Nanobody substitutions against a Colwellia DUF3630 domain-containing protein

Target, the DUF3630 domain-containing protein from Colwellia (possibly one domain of it): MLSKQHTINLISTIDNQITITFNTEWFQEDISTLSQLILSKIFHHQLKEKIIGADRENLRFTWQASEFLLNFDYYSQSCWVNAHDEVSQMTIPALHELLTASSSQ

Starting nanobody, numbered sequentially like the target: QVQLVETGGGLVQPGGSLKLSCAASGSISSLLAMGWYRQAPGKQRELVATMVKEYALISEDSVKGRFTISRDNAKNTVYLQMNSLKPEDTAVYYCNAIRAGRVISDYWGQGTQVTVSS

Backbone model:
């Protein structure tokens, strides 16, 4: 069965963490599709690791020599990106700009 | 459109130095990142160093401490200073720019050969 089409609703950065919301409620089986929706906007990313837990999924990826985590928490319906290390925190604003530039407003 | 022109490649002995330049022209006001990739024979193209906005980032430990990236904003040019060169640094070096305008796009230069050999 094809899942419903999801689109990104809002992208915001608070305390150097990018928060992403979607147009409709999502379930754990949607995370593969949602993560591809987000990562496809990030030119030259490389997925390094995927950790699947009971209520969370974490995807570690690199972009332009920075390392980030794309996180999903099904319980709270949360999706966010944070830097994997302190050096990568400096490029969070650039990653936000990239994600926003490729999104429909 | 963005055009990228690379210069500075060549033949150098192990332990030597080279400085690569990449000048950008055209629709450059929305460039988000400019950097260097390299591709050795039989290998995939890999990121070496990049300028993301004003921040310099070096990709892997194998070049950290030896390579430095910098930018001249007035000339819209990024530089890759390569010191203590090793034979394993032999590759074609490509400049890449990411433009984050209304449509995300990237641009590549033609490449410049760096050969480190006795």

All structures and substitution effects here are computed by a model, not measured.

1. What happens when the binder takes Y55W in CDR2 together with R102F and D106G in CDR3? Prediction: the variant is far less likely to bind than the starting design. Originally, binder Tyr55 rests against target Met90, Arg102 grazes target Ala101, and Asp106 lies against target Phe43 while hydrogen bonding to His44. Glycine cannot supply that side-chain bond, but the model finds no reliable placement for the variant, and the three effects cannot be separated. The starting design remains the current lead.

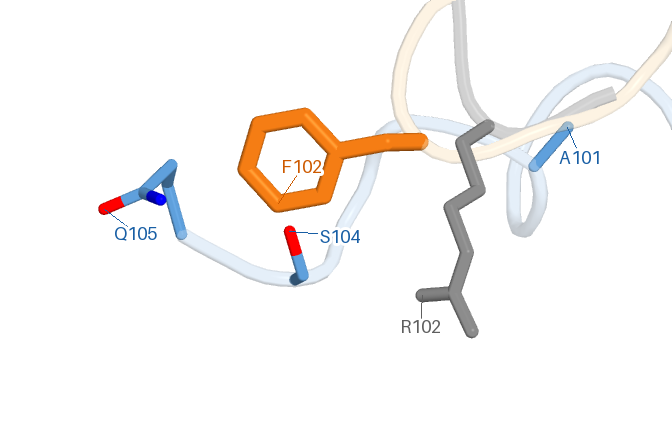
R102F near target Ala101, Ser104 and Gln105, with the old side chain gray, the new one orange and target residues blue. Only one of the repeated predictions is pictured each time, with dashes for its possible hydrogen bonds; the discussion ignores those that don't recur across predictions.

2. How does I58V, in CDR2, compare with the current lead? Prediction: binding is about equally likely. Isoleucine and valine both only brush target Ala65, so the methyl group removed probably contributes little to the interface. Ile58 stays.

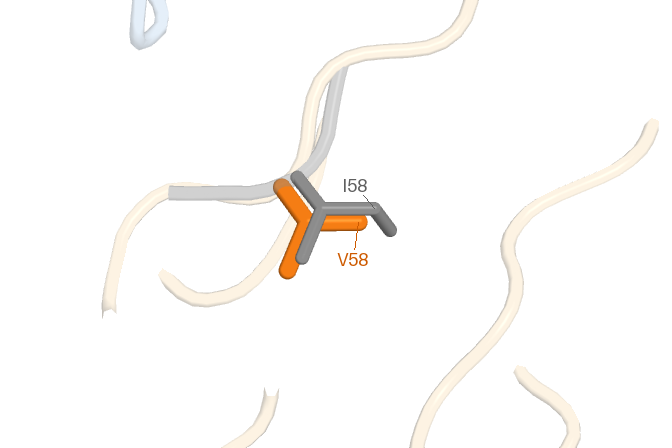
I58V, with no target residue close enough to be drawn.

3. What does I98G do in CDR3? Prediction: by the model, the chance of binding falls sharply. Binder Ile98 sits against target His44 and Gln64, whereas the glycine variant has no dependable pose. Removing the side chain may leave a cavity and loosen the base of the loop. The current lead is unchanged.

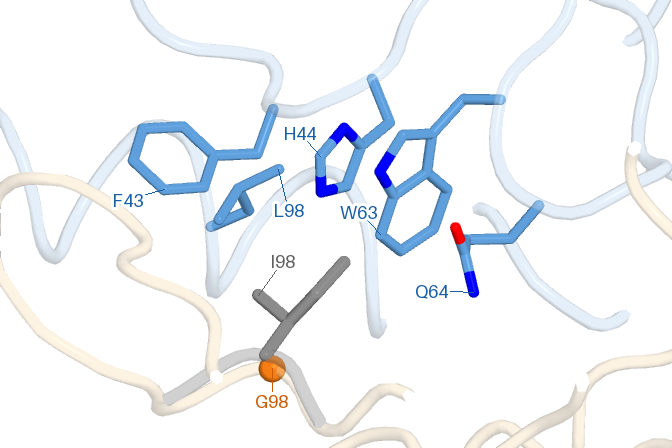
I98G overlaid on the earlier design's pose, with target Phe43, His44, Trp63, Gln64 and Leu98.

4. What is the effect of A33V in CDR1? Prediction: this design is more likely to bind. Binder Ala33 scarcely reaches target Gln64, while valine presses against both Trp63 and Gln64. In this setting, its two extra methyl groups plausibly fill spare room beside the aromatic ring. Binder Arg102 also gains a backbone hydrogen bond to target Ser102, although Leu57 loses contact with target Ser66 and Ile98 with target Gln64. The variant becomes the current lead.

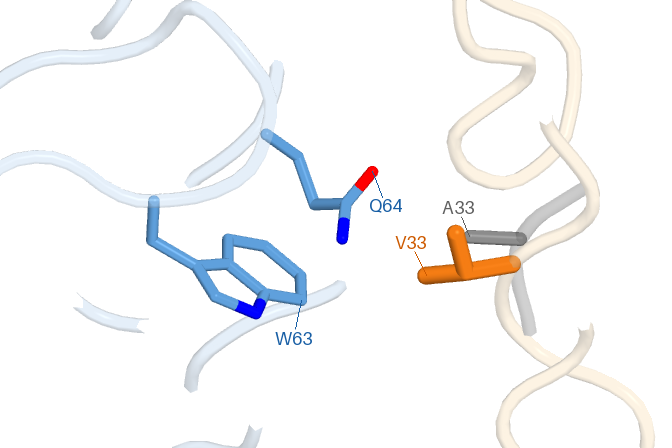
A33V beside target Trp63 and Gln64.

5. How does the neighboring CDR1 substitution L32F fare? Prediction: the model rates it less likely to bind. Binder Leu32 lies along a target helix, touching Ala94, Glu97 and Leu98, but phenylalanine keeps only Ala94. A flat, rigid ring seems to fit this surface less well than a branched aliphatic chain, despite being larger. Leu32 is retained.

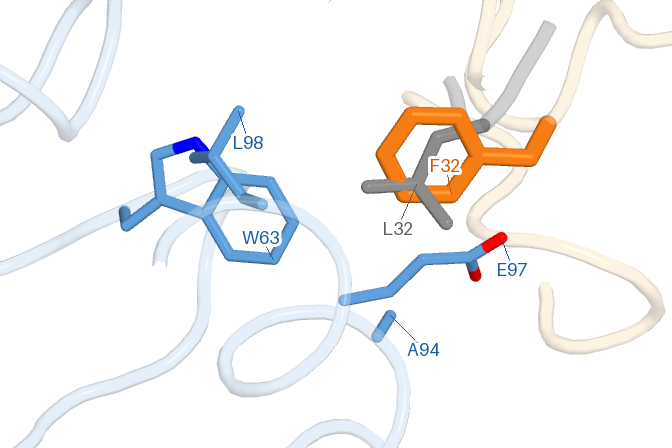
L32F with target Trp63, Ala94, Glu97 and Leu98.

6. What follows from combining L57A in CDR2 with I104Q and D106E in CDR3? Prediction: binding becomes less likely. Binder Leu57 touches target Ala65 and Thr91, while the shorter alanine makes no consistent contact. Binder Gln104 keeps isoleucine's contacts with target Phe43 and Leu98 and hydrogen bonds to the Lys41 backbone, but gives up packing against Lys41 and Ala101 and a backbone bond with Ser102. Binder Glu106 preserves the bond to target His44.

Elsewhere, binder Tyr55 shifts from target Met90 to Pro93, Ala94 and Glu97, and binder Tyr37 and Val52 lose their contacts with target Gln64. Reduced packing may explain the decline, though no single substitution can be blamed. None is kept.

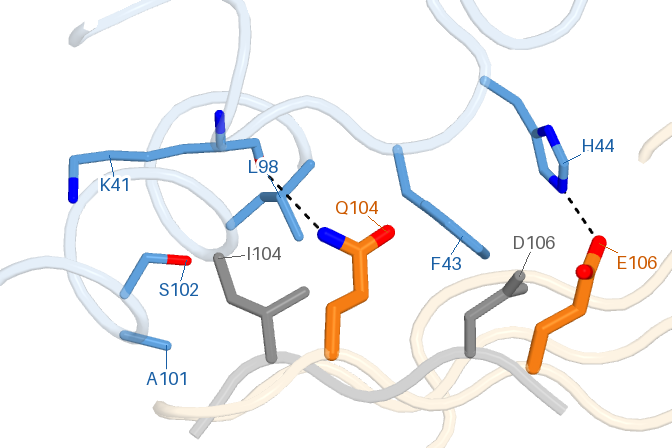
I104Q and D106E with target Lys41, Phe43, His44, Leu98, Ala101 and Ser102.

7. What about L32I, L57R and S105E, one in each CDR? Prediction: together they make the binder more likely to bind. Binder Arg57 still touches target Ala65, trades Thr91 for Val87, and adds hydrogen bonds to Ser66 and the Ala65 backbone. Arginine suits such a site because its stem can pack while its tip donates hydrogen bonds.

Binder Ile32 keeps target Glu97 and Leu98 but loses Ala94, and position 105 goes from grazing target Phe43 to no steady contact. Binder Arg102 loses its backbone bond to target Ser102. The new bonds from Arg57 are a plausible source of the gain, but this round does not isolate them. All three substitutions enter the current lead.

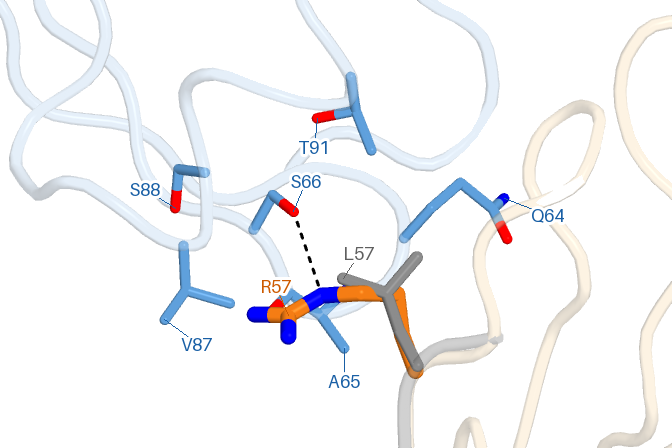
L57R with target Gln64, Ala65, Ser66, Val87, Ser88 and Thr91.

8. How do T50N and R57L in CDR2, plus I98M in CDR3, change matters? Prediction: the design is much less likely to bind. Like threonine, binder Asn50 touches and hydrogen bonds to target Gln64, and it adds a bond to that residue's backbone. However, Leu57 cannot make arginine's hydrogen bonds and only skims the target. At position 98, isoleucine and methionine both make marginal contact.

Binder Tyr37 also loses its bond to target Gln64, Ile32 its contact with target Leu98, and Ile104 its contact with target Lys41. These scattered losses suggest a looser fit that one extra hydrogen bond does not offset. The current lead stands.

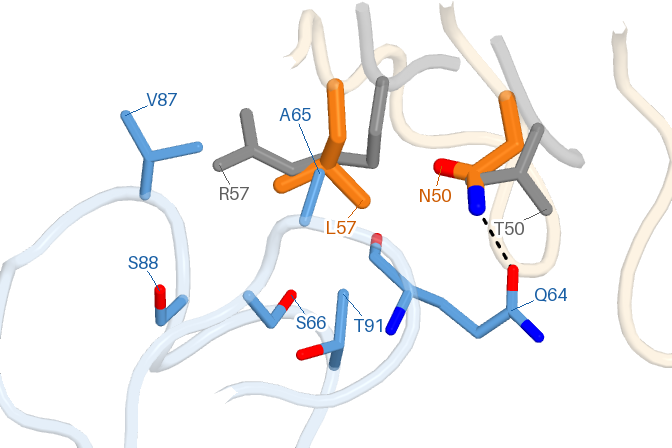
R57L and T50N with target Gln64, Ala65, Ser66, Val87, Ser88 and Thr91.

9. What happens with Y55L in CDR2 alongside I104Q and D106E? Prediction: by the model, the likelihood of binding drops. Binder Leu55 keeps tyrosine's contact with target Met90, and Glu106 keeps aspartate's contacts with target Phe43 and His44. Gln104 bonds to the backbones of target Lys41 and Phe43 but no longer packs against Lys41 or Ala101. Nearby backbone hydrogen bonds rearrange, and binder Lys53 leaves target Ala94. Since round 6 shares both CDR3 substitutions, that pair is suspect, but each round includes another change. The variant is set aside.

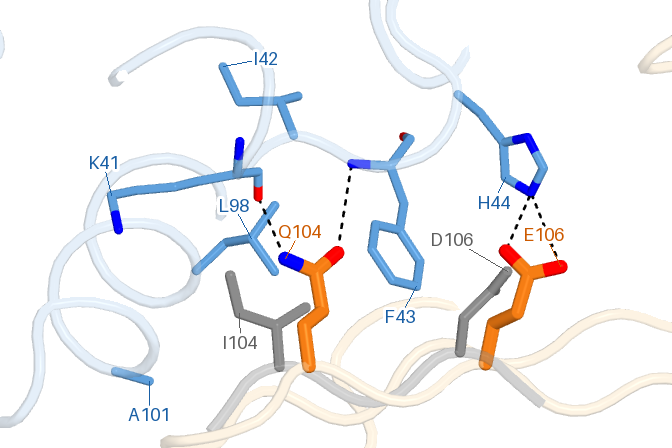
I104Q and D106E with target Lys41, Ile42, Phe43, His44, Leu98 and Ala101.

10. How does the binder respond to I32V in CDR1 with N96D and D106F in CDR3? Prediction: it is far less likely to bind. Binder Val32 keeps target Leu98 and swaps Glu97 for Ala94. Position 96 remains barely in reach of target His44 and Gln64, now with a negative charge. Phe106 still touches target Phe43 but cannot form aspartate's hydrogen bond to His44.

Binder Tyr37 switches its bond from target Gln64 to His44, and binder Ala100 gains contact with target Leu98. Disruption of this polar network may be responsible, although the individual effects are unresolved. Nothing is carried forward.

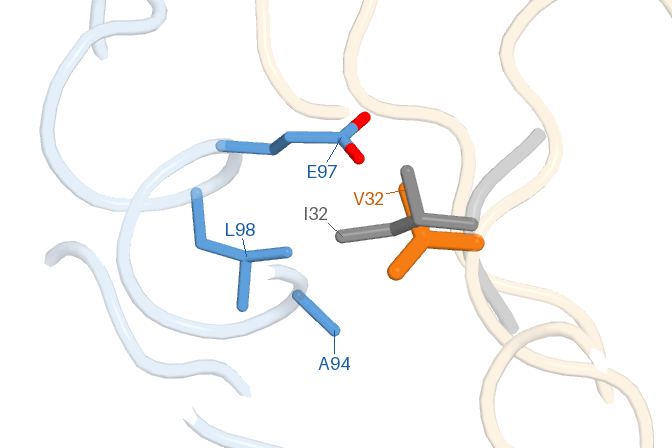
I32V with target Ala94, Glu97 and Leu98.

11. What does S59D do in CDR2? Prediction: the odds of binding are essentially unchanged. Serine and aspartate both just graze target Ala65, so the added charge probably has little to interact with. New contacts from binder Arg57 to target Thr91 and binder Ile98 to target His44 bring no clear benefit. Ser59 stays.

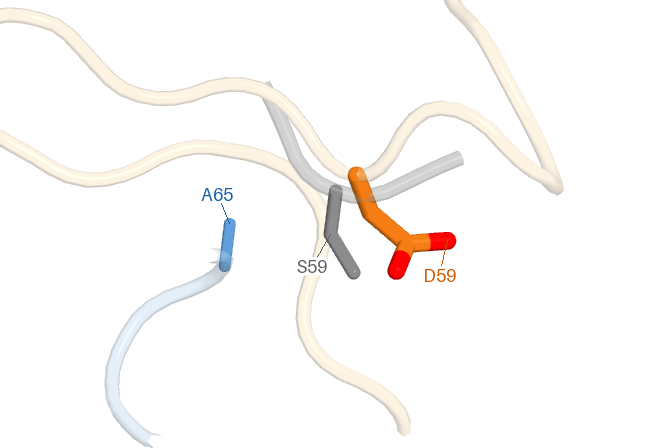
S59D near target Ala65.

12. What is the outcome of T50Y in CDR2? Prediction: binding is much less likely. Binder Thr50 both nestles against target Gln64 and hydrogen bonds to it, whereas with tyrosine the model cannot place the binder reliably. Tyrosine also carries a hydroxyl, but at the end of a ring that is probably too bulky here. The current lead keeps Thr50.

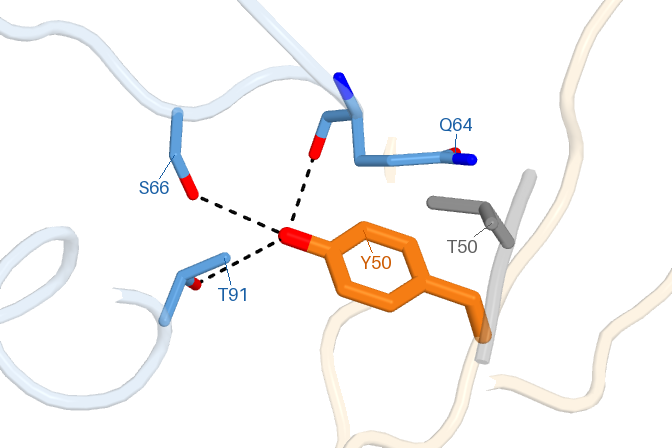
T50Y with target Gln64, Ser66 and Thr91.

13. How does V52K, also in CDR2, compare? Prediction: the model finds this variant far less likely to bind. Binder Val52 fits against target Trp63, Gln64 and Thr91, and lysine yields no trustworthy pose. A long, charged side chain would probably be crowded and partly cut off from water in this compact site. Val52 is retained.

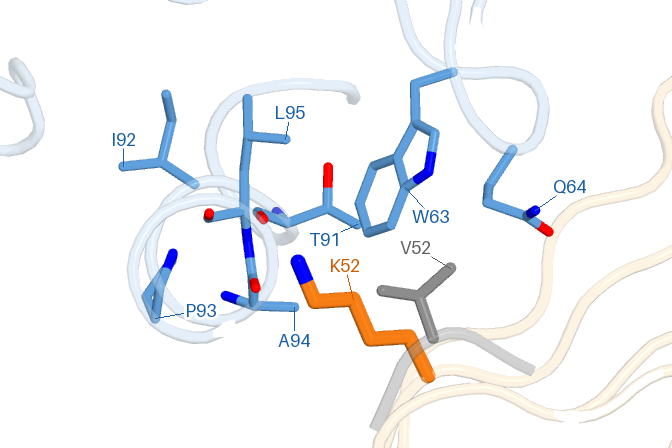
V52K overlaid on the earlier design's pose, with target Trp63, Gln64, Thr91, Ile92, Pro93, Ala94 and Leu95.

14. What comes of I104R in CDR3? Prediction: the binder is more likely to bind. Binder Arg104 keeps isoleucine's packing against target Lys41, Phe43, Leu98 and Ala101 and extends it to Ser102. It also hydrogen bonds to target Ser103 and to the backbones of Leu98, Leu99, Ala101 and Ser102.

This is the end of a target helix, where free backbone carbonyls can welcome a positive hydrogen-bond donor. Those bonds apparently outweigh the nearby like charge of target Lys41, and unlike glutamine, arginine sacrifices no packing partner. Binder Ile32 also gains contact with target Ala94, and Ile98 with target Phe43. This design becomes the current lead.

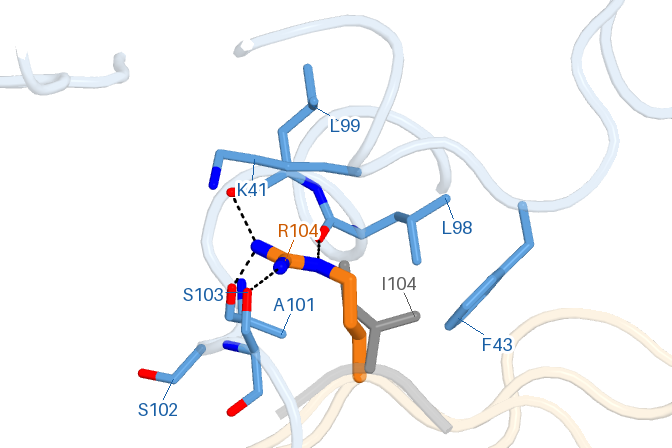
I104R with target Lys41, Phe43, Leu98, Leu99, Ala101, Ser102 and Ser103.

15. What is the effect of R57W in CDR2? Prediction: the chance of binding falls steeply. Binder Arg57 touches target Ala65 and Val87 and hydrogen bonds to Ser66 and the Ala65 backbone. The tryptophan variant has no reliable pose. Because leucine serves here in earlier leads without those bonds, the bulk and rigidity of the indole ring are probably part of the problem. Arg57 stays.

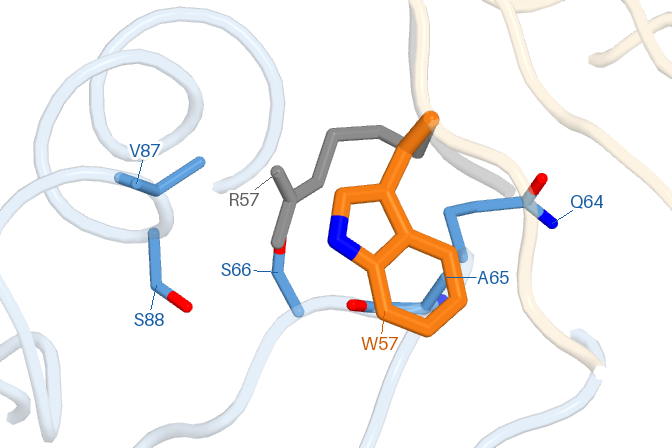
R57W overlaid on the earlier design's pose, with target Gln64, Ala65, Ser66, Val87 and Ser88.

16. What does D106E do on its own? Prediction: the variant is about as likely to bind as the current lead. Either acidic binder residue lies against target Phe43 and His44 and hydrogen bonds to His44, so the site appears to tolerate an extra methylene. This shifts suspicion in rounds 6 and 9 toward the other substitutions, although the surrounding sequence differs. Asp106 is kept.

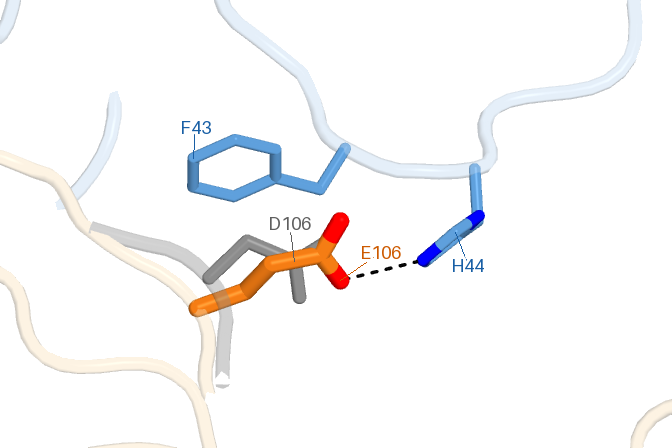
D106E beside target Phe43 and His44.

17. How does V33A in CDR1 fare with V103T and D106E in CDR3? Prediction: there is no appreciable change in the likelihood of binding. Binder Ala33 gives up valine's packing against target Trp63 and Gln64, but binder Ile32 now reaches Trp63, and Ile98 reaches both. Binder Thr103 touches target Ser102 and Ser103 as well as valine's partner, Ser104. Glu106 maintains aspartate's contacts, while binder Trp108 loses target His44. The added contacts may compensate for the smaller residue at 33, so valine's benefit could depend on context. The current lead is unchanged.

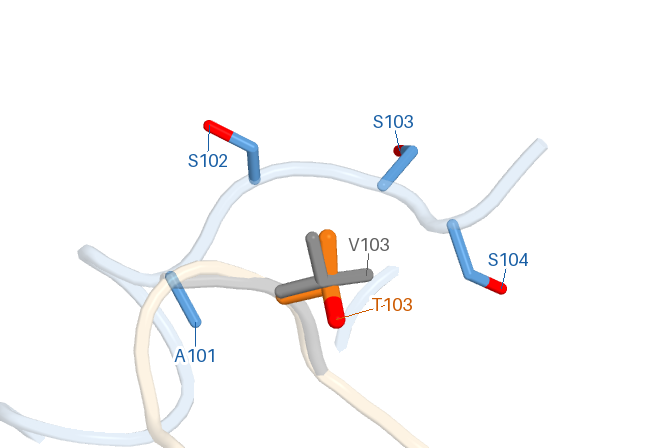
V103T with target Ala101, Ser102, Ser103 and Ser104.

The best design overall comes from round 14 and carries L32I, A33V, L57R, I104R and S105E. By the model, it is far more likely to bind than the starting nanobody, and its interface is predicted with confidence.

Final sequence: QVQLVETGGGLVQPGGSLKLSCAASGSISSLIVMGWYRQAPGKQRELVATMVKEYARISEDSVKGRFTISRDNAKNTVYLQMNSLKPEDTAVYYCNAIRAGRVREDYWGQGTQVTVSS

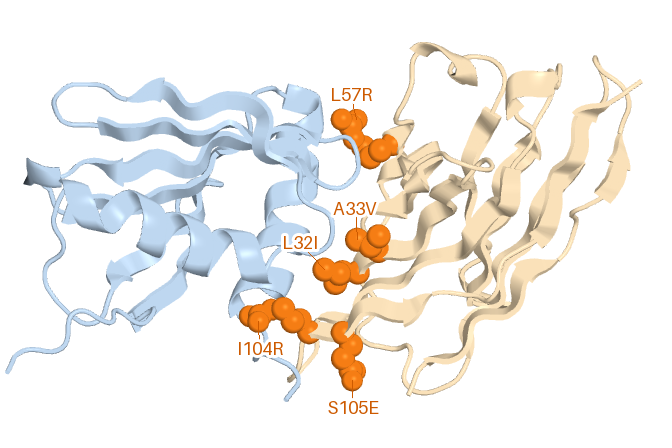
The whole final complex, with the target pale blue, the binder pale orange and side chains that differ from the start as orange spheres.

For this target, the predictions favor compact side chains around its Trp63 and Gln64. Binder Val33 and Val52 pack there, with framework Leu47 alongside, while Thr50 and framework Tyr37 hydrogen bond to Gln64. Along the target helix, they favor aliphatic isoleucine or leucine at binder position 32, and the best design retains Tyr55 against target Met90 and a salt bridge from Lys53 to target Glu97.

The modelled interface also suits side chains that both pack and hydrogen bond. Binder Arg104 does this at the end of the target helix, Arg57 at target Ala65 and Ser66 (though its benefit is not isolated), and either aspartate or glutamate at 106 beside target Phe43 and His44. Binder positions 58 and 59 appear to matter little.

The predictions argue against aromatic rings at binder positions 32, 50 and 57, lysine at 52 and glycine at 98. With less certainty, because they appear only in combinations, they also disfavor glutamine at 104 and loss of the acidic side chain at 106.